User: The target is a short chain dehydrogenase from Legionella, possibly just one domain of it: MKSIAWITGAALGIGKEVALEMHRRGYQLILSDYNETALREVADATQADMIPFDVLDKHANKAAGEKILAKYGYVILCFLMQENMNRLT

The starting binder is a nanobody, numbered sequentially rather than by an antibody scheme: QVQLQESGGGLVQAGGSLRLSCAASEHTDYILAMGWFRQAPGKEREFVAAISWRGGSTYYADSVKGRFTISRDNAKRTQYLQMSSLKPEDTAVYYCAAQDFLRRPEDEDSYDYWGQGTQVTVSS

In silico complex, binder last:
Amino acid sequence: MKSIAWITGAALGIGKEVALEMHRRGYQLILSDYNETALREVADATQADMIPFDVLDKHANKAAGEKILAKYGYVILCFLMQENMNRLT
Amino acid sequence: QVQLQESGGGLVQAGGSLRLSCAASEHTDYILAMGWFRQAPGKEREFVAAISWRGGSTYYADSVKGRFTISRDNAKRTQYLQMSSLKPEDTAVYYCAAQDFLRRPEDEDSYDYWGQGTQVTVSS
């Protein structure tokens, strides 16, 4: 049974690098980002499932988490990519 | 439980057009992509087209590019396959399919729900 890792903000940057590393460590990945095209490239490289959504959308985030739990019953590791909101607030 | 219902199949002459429809049950919030596969007698089922539900990205097999157009109507929970310039080799049972999680669109093992199929016959 593989450990499940859900990574948001996974299309680019640090989130992408975390996804690649967790895949190398043998995790089953679920990837999220609003950019479906860029996300698909990472998902193809890691054989991951995708749930695209805007990570700033609180309702979409909650709905995605519920969908993951309904399908798998658990998540071992969540990496929630934090948008840099300091420049906006 | 998601249920898929195809319609619109039938008999058409070569060069003609058909529009297939696939309606999803009231659980469409669980569906992130929908697509079409087809199976001719004695052949393996093959990918035809797919559309992602949120982003609207479309994907086509090389054999149908430029002739088939996939689209969706979120309000009706329905996807459509507009088939034009039909050829006898397009004759097959066409299956609607759906993904719970967005995955490779051409990989039939990545689809979680399947319809029962609708026959399309293209006469020469």
């Amino acid at each position: 049974m593989k450990s499940i890792a859900w990574i948001t903000g996974a299309a680019l940057g640090i989130g992408k690098e975390v996804a690649l590393e967790m895949h190398r460590r043998g995790y089953q990945l679920i990837l999220s980002d609003y950019n479906e095209t860029a996300l698909r490239e990472v998902a193809d490289a890691t054989q991951a499932d995708m749930i695209p959504f805007d990570v700033l959308d609180k309702h979409a985030n909650k709905a995605a988490g519920e969908k993951i739990l309904a399908k798998y019953g658990y998540v071992i590791l969540c990496f929630l990519m934090q948008e840099n909101m300091n420049r906006l607030t | 439980q998601v249920q898929l219902q195809e319609s619109g199949g039938g008999l058409v002459q070569a060069g003609g057009s058909l529009r297939l429809s696939c309606a999803a049950s009231e659980h469409t919030d669980y569906i992130l992509a929908m697509g079409w596969f087809r199976q001719a007698p004695g052949k393996e089922r093959e990918f035809v087209a797919a559309i992602s539900w949120r982003g609207g990205s479309t994907y086509y097999a090389d054999s149908v590019k430029g002739r088939f157009t996939i689209s969706r109507d979120n309000a009706k929970r329905t996807q459509y396959l507009q088939m034009s310039s039909l050829k006898p080799e397009d004759t097959a049972v066409y299956y609607c399919a759906a993904q719970d999680f967005l995955r490779r669109p051409e990989d039939e093992d990545s689809y979680d729900y399947w319809g029962q199929g609708t026959q399309v016959t293209v006469s020469s």

How does it sit?

Advisor: The model finds no reliable placement for it. All structures and outcomes here are predictions, with no binding measurements behind them. Each design builds on the current lead, initially this nanobody, and displaces it only by improving on it.

User: Are Y30S in CDR1 and G55A in CDR2, where no contacts can yet be assigned, likely to make the binder stickier?

Advisor: Yes, likely stickier, making this the current lead. The backbone of S30 hydrogen-bonds to target K67, and A55 rests against target E36. Neither replacement can be credited alone.

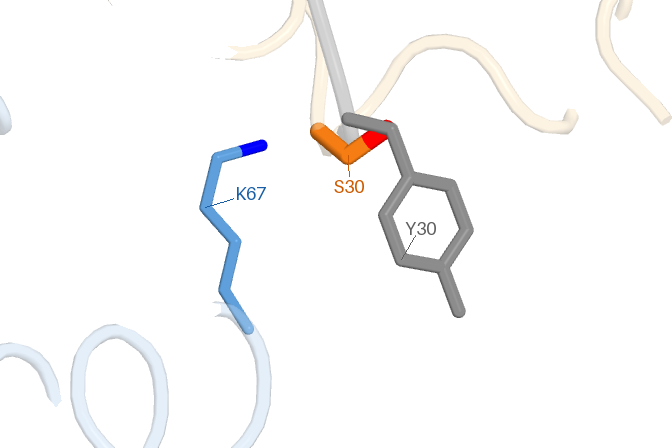
Y30S beside target K67, with the old side chain gray, the new one orange and target residues blue. In every panel, a dashed line is a polar contact in that particular model; some don't hold up in repeat predictions, and the text doesn't count them.

User: Binder L32 lies against target I51 and K67, and S52 hydrogen-bonds to target E36. Characterise the effect of L32A with S52N.

Advisor: Very unfavourable: predicted binding suffers and the placement becomes uncertain. Alanine may be too short to reach I51, or asparagine may fit poorly beside E36.

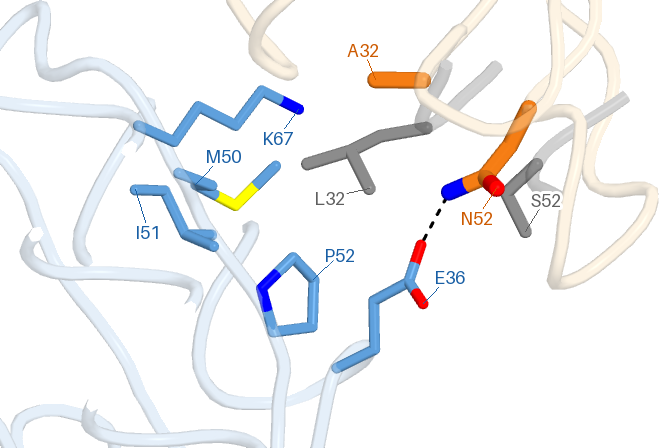
L32A and S52N with target E36, I51 and K67.

User: L32G changes that same leucine, and P105V a CDR3 proline grazing target R40. Does this design retain, exceed or fall short of the current lead's binding?

Advisor: It is predicted to fall far short, again without a settled position. Both designs that shrink L32 lose their footing, suggesting that bulk matters there, though neither isolates it.

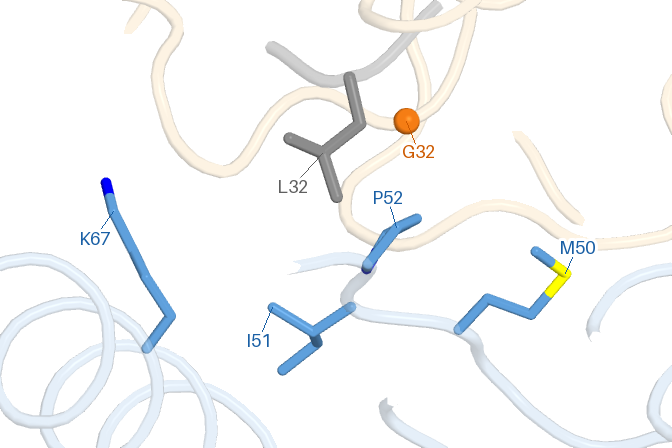
L32G with target M50, I51, P52 and K67.

User: Besides L32 on target I51 and K67, R54 leans on target P52 and A55 on target E36. Weaker or stronger with L32Q, R54W and A55R?

Advisor: Much stronger in the model, and all are carried forward. Q32 still meets I51. W54 spreads over target Y34, P52, F53 and D54, hydrogen-bonding to Y34's backbone. R55 lies against Y34 and hydrogen-bonds to it, while binder Y59 gains a bond to E36. The broad indole plausibly suits this partly aromatic patch, but the credit is shared.

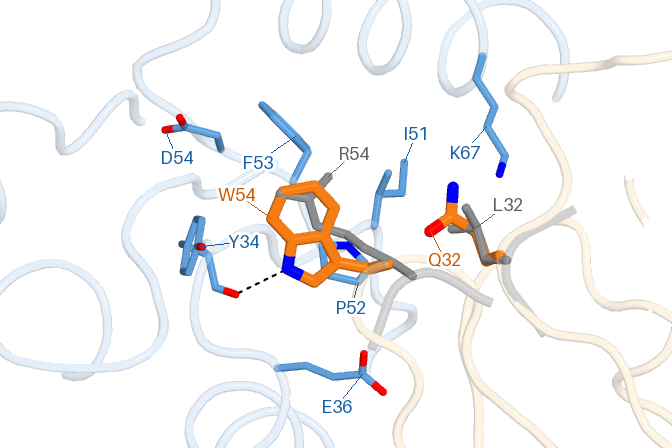
R54W and L32Q with target Y34, I51, P52, F53 and D54.

User: Binder I31 has no lasting contact, and D100's backbone hydrogen-bonds to target K67. Do I31Y and D100W make it bind better?

Advisor: Yes, predicted binding goes up, giving a new lead. W100 keeps that bond, adds one to K67's backbone and lies along target K67 and K71, whose long hydrocarbon stems may suit an aromatic ring. Y31 only brushes K67. Binder Q32 gains contact with K67, while F101 leaves target I30.

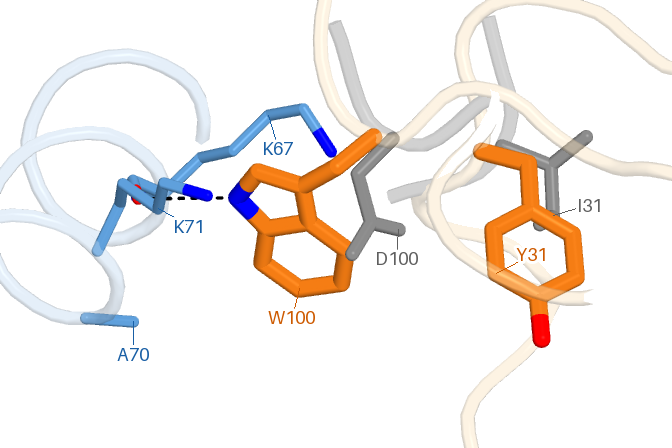
D100W and I31Y with target K67, A70 and K71.

User: W54 covers the target's Y34 patch, and W100 its K67 and K71. In what direction, if any, would W54F with W100H move binding?

Advisor: Sharply downward, by prediction. The smaller rings touch the same residues, but the hydrogen bonds at both positions vanish, and Q32 slips off K67. Aromatic contact alone seems insufficient.

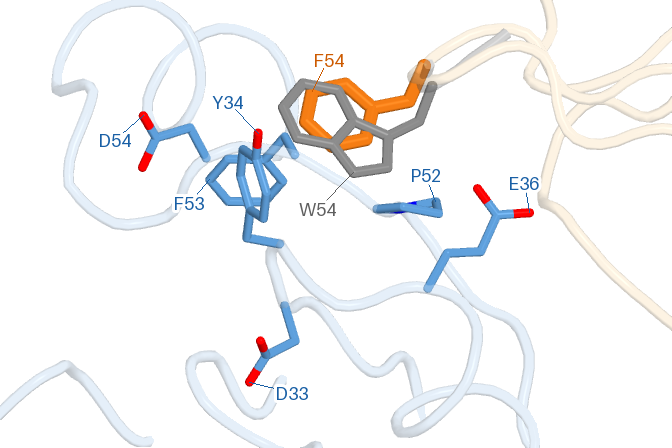
W54F with target Y34, P52, F53 and D54.

User: Q32 touches target I51 and K67; Y59 hydrogen-bonds to target E36 and R40 and rests on the latter. Are Q32L and Y59F likely to make it stickier?

Advisor: No, likely less sticky. L32 keeps both neighbours, whereas F59 scarcely reaches E36 or R40. The missing hydroxyl is the likelier cause.

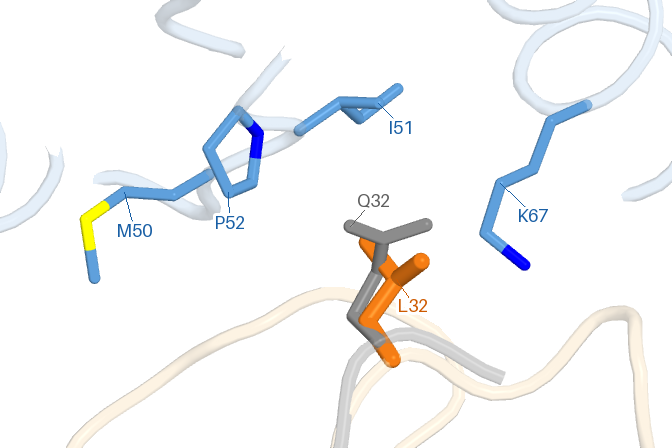
Q32L with target I51 and K67.

User: S110, in CDR3, makes no consistent target contact. What is the effect of S110Y?

Advisor: Favourable: modelled binding improves, and this becomes the current lead. Y110 makes no consistent contact either, so any influence is presumably indirect. Binder F101 regains target I30, and R103 engages target Q47. Meanwhile Y59 and R103 lose hydrogen bonds to target R40, and R104 leaves target D44.

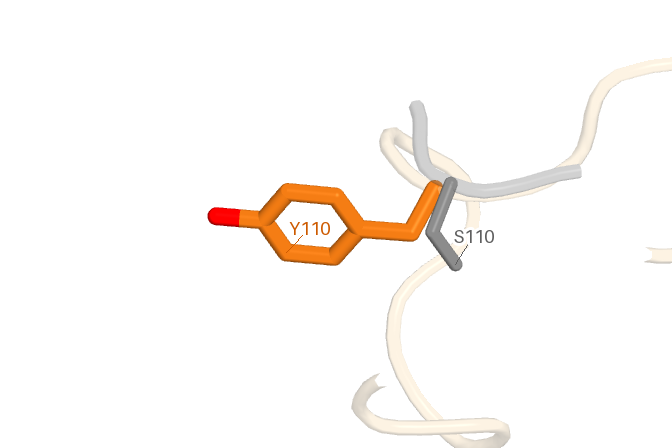
S110Y, with no target residue near enough to draw.

User: L102 nestles against target E36, M50 and P52, bonding backbone to backbone with M50. Does L102I retain, exceed or fall short of the lead's binding?

Advisor: It falls short in the prediction. I102 keeps M50 and P52, including the backbone bond, but loses E36. Branching nearer the backbone probably fits this spot less well.

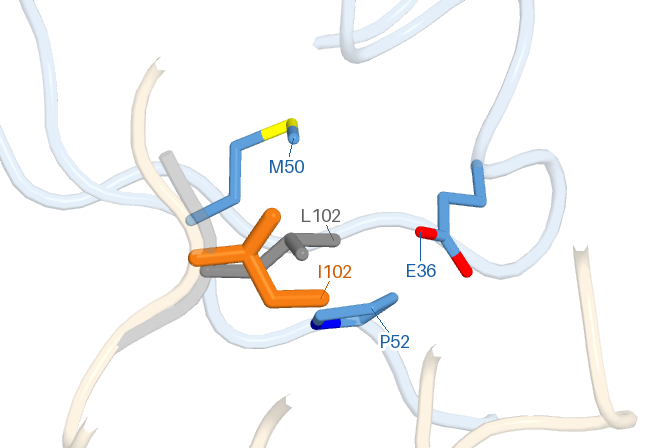
L102I with target E36, M50 and P52.

User: S30's backbone bonds to target K67, while S52 and Y59 bond to target E36. Weaker or stronger with S30G, S52D and Y59W?

Advisor: Much weaker, as computed. G30 keeps its bond, but both bonds to E36 go, and D52 sets a negative charge beside that glutamate, probably repelling it. Binder W54 also shifts from target Y34 and P52 to I51, A63 and A64.

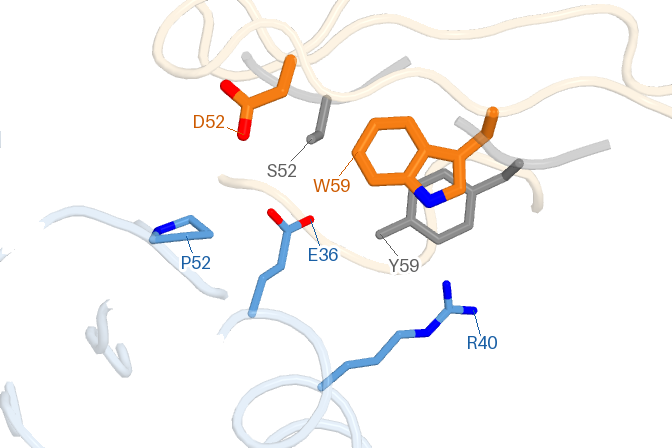
Y59W and S52D with target E36, R40 and P52.

User: Y59 bonds to target E36, and R104 sits near the similarly charged target R40. Do Y59S and R104D improve binding?

Advisor: No, it is predicted to bind far worse. S59 loses touch with the target, though binder S57 picks up E36. D104 merely skims R40, and binder E106 loses its salt bridge to R40. Any electrostatic relief seems outweighed by these losses.

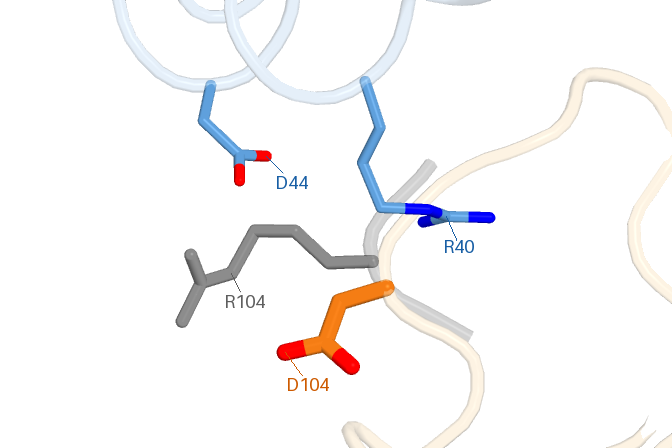
R104D with target R40 and D44.

User: Which way would S30G alone move binding, given S30's backbone bond to target K67?

Advisor: Neither way: predicted binding stays about level, so S30 remains. Glycine makes the same bond, which needs no side chain. This also points to S52D or Y59W as the source of the earlier drop.

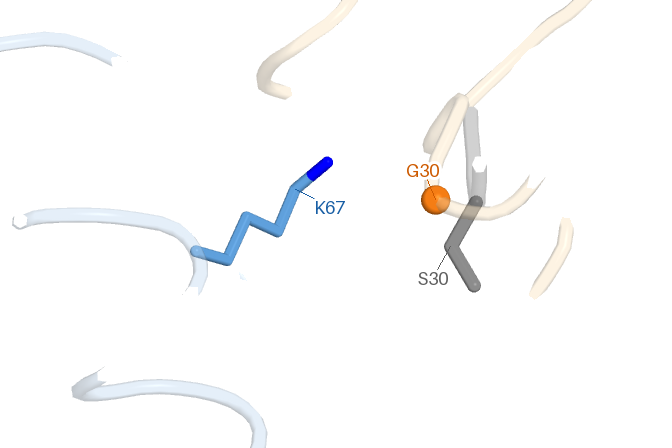
S30G with target K67.

User: W53 grazes target P52, and R104 is near target R40. Are W53H and R104S likely to make it stickier?

Advisor: No, likely about unchanged, and the lead stands. H53 has no lasting contact, and S104 lightly touches target R40 and D44. Both positions look peripheral, and removing the like charge brings no evident gain.

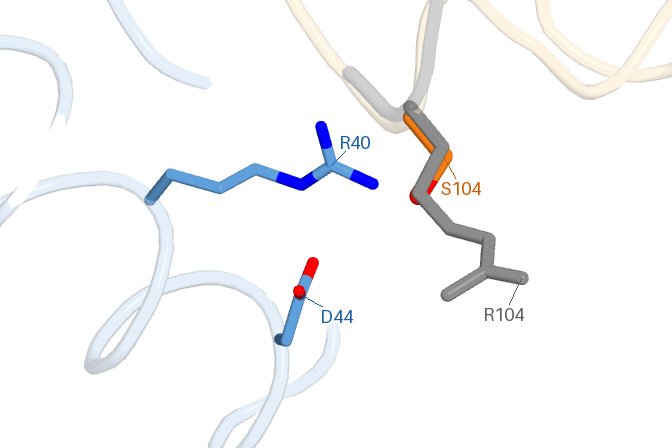
R104S with target R40 and D44.

User: W54 covers the target's Y34 patch, and E106 forms a salt bridge with target R40. Characterise W54S with E106D.

Advisor: Very unfavourable: predicted binding suffers, and no dependable placement remains. Serine cannot cover what an indole does, and the shorter aspartate may miss R40.

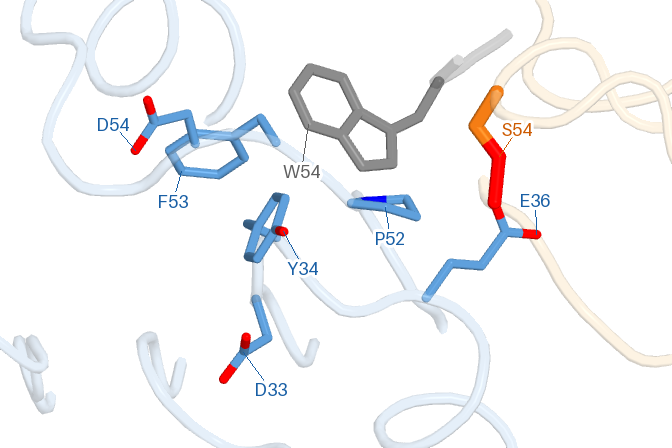
W54S with target Y34, P52, F53 and D54.

User: Y31 brushes target K67. R103 lies against target Q47 and D49, bonding to the former's backbone and salt-bridging the latter. How does Y31Q with R103S compare with the lead?

Advisor: Its computed binding falls far short. Q31 still brushes K67. S103 touches and hydrogen-bonds to D49, but loses Q47 and the salt bridge, suggesting that arginine's reach and charge matter.

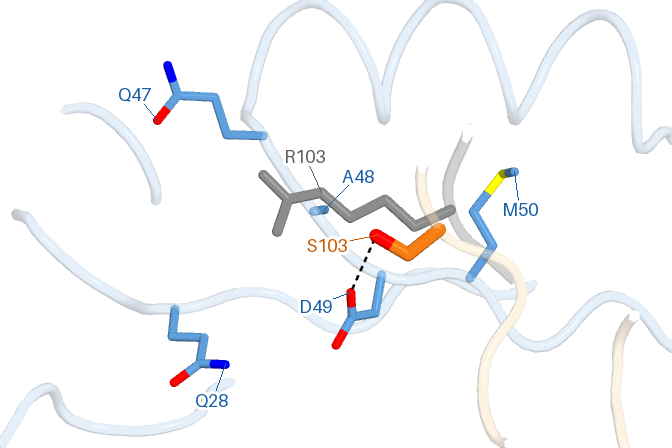
R103S with target Q47, A48 and D49.

User: W54 and R55 both hold target Y34, and S57 skims target E36. Weaker or stronger with W54S, R55G and S57T?

Advisor: Far weaker in the model. S54 bonds to the backbone of target P52, while G55 and T57 only graze E36. Giving up the Y34 patch is the probable cost.

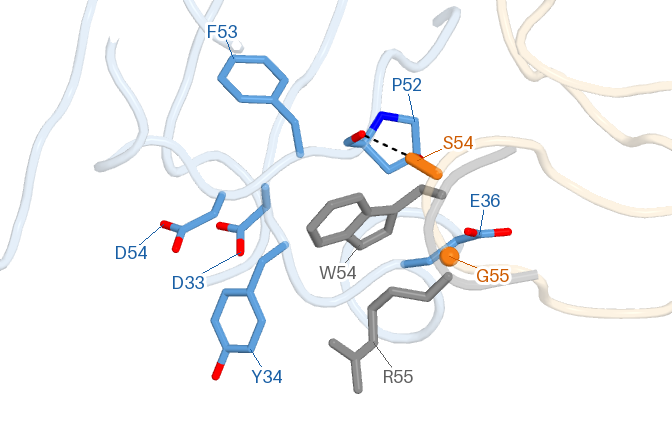
W54S and R55G with target Y34, E36, P52 and F53.

User: Y31 lightly touches target K67, as P105 does target R40. Do Y31V and P105I help?

Advisor: No, predicted binding is worse. Both new residues keep those faint contacts, so the explanation is unclear. The loop may shift: binder Y59, L102 and R103 gain contacts with R40, but E106 loses its salt bridge and F101 leaves target I30.

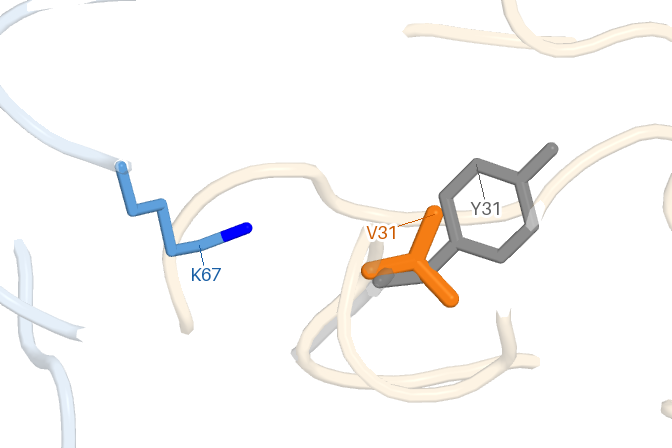
Y31V with target K67.

User: Y31 brushes target K67, Y59 bonds to target E36, and F101 sits among target I30, D49, I51, K67, I68, K71 and Y72. Where would Y31I, Y59T and F101P move binding?

Advisor: Steeply downward, by prediction. I31 and T59 lack steady contacts, and P101 keeps only D49, I51 and K71. Binder S30 and Q32 also lose K67, though Q32 gains target P52. Proline probably underfills this largely hydrophobic pocket, but the other replacements may contribute.

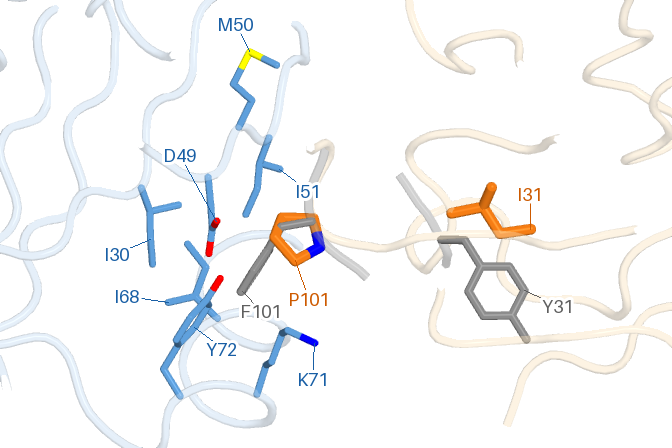
F101P and Y31I with target I30, I51, I68, K71 and Y72.

User: Which design is best overall?

Advisor: The one carrying Y30S, I31Y, L32Q, R54W, G55R, D100W and S110Y. It has a confidently modelled interface and is predicted to bind far better than the start: QVQLQESGGGLVQAGGSLRLSCAASEHTDSYQAMGWFRQAPGKEREFVAAISWWRGSTYYADSVKGRFTISRDNAKRTQYLQMSSLKPEDTAVYYCAAQWFLRRPEDEDYYDYWGQGTQVTVSS

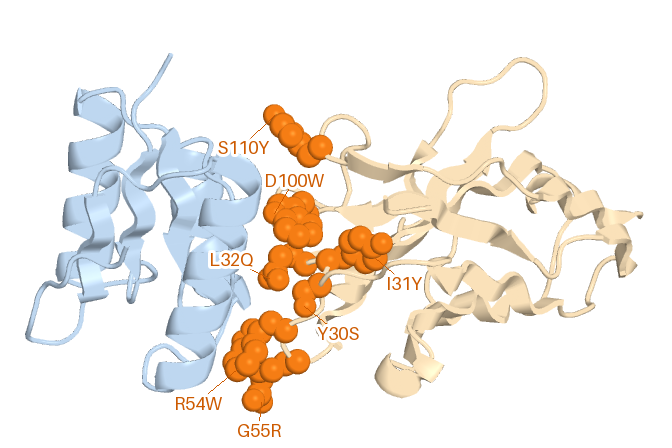
The final complex, with the target pale blue, the binder pale orange and side chains that differ from the start as orange spheres.

User: What does this target want from a binder?

Advisor: The predictions favour large rings at its main patches: binder W54, beside R55, over target Y34 and P52; W100 along target K67 and K71; and F101 among target I30, I51, I68 and Y72. They favour leucine at binder 102 against target M50, and glutamine or leucine at 32 against target I51. Target E36 suits hydroxyl donors, binder S52 and Y59, while target D49 and R40 suit the opposite charges of R103 and E106. Tyrosine at 110 appears to help indirectly, and positions 30, 53 and 104 tolerate some change.

The predictions argue against shrinking the anchoring side chains, replacing Y59 or putting an acid beside target E36, although most of that evidence comes from combined replacements.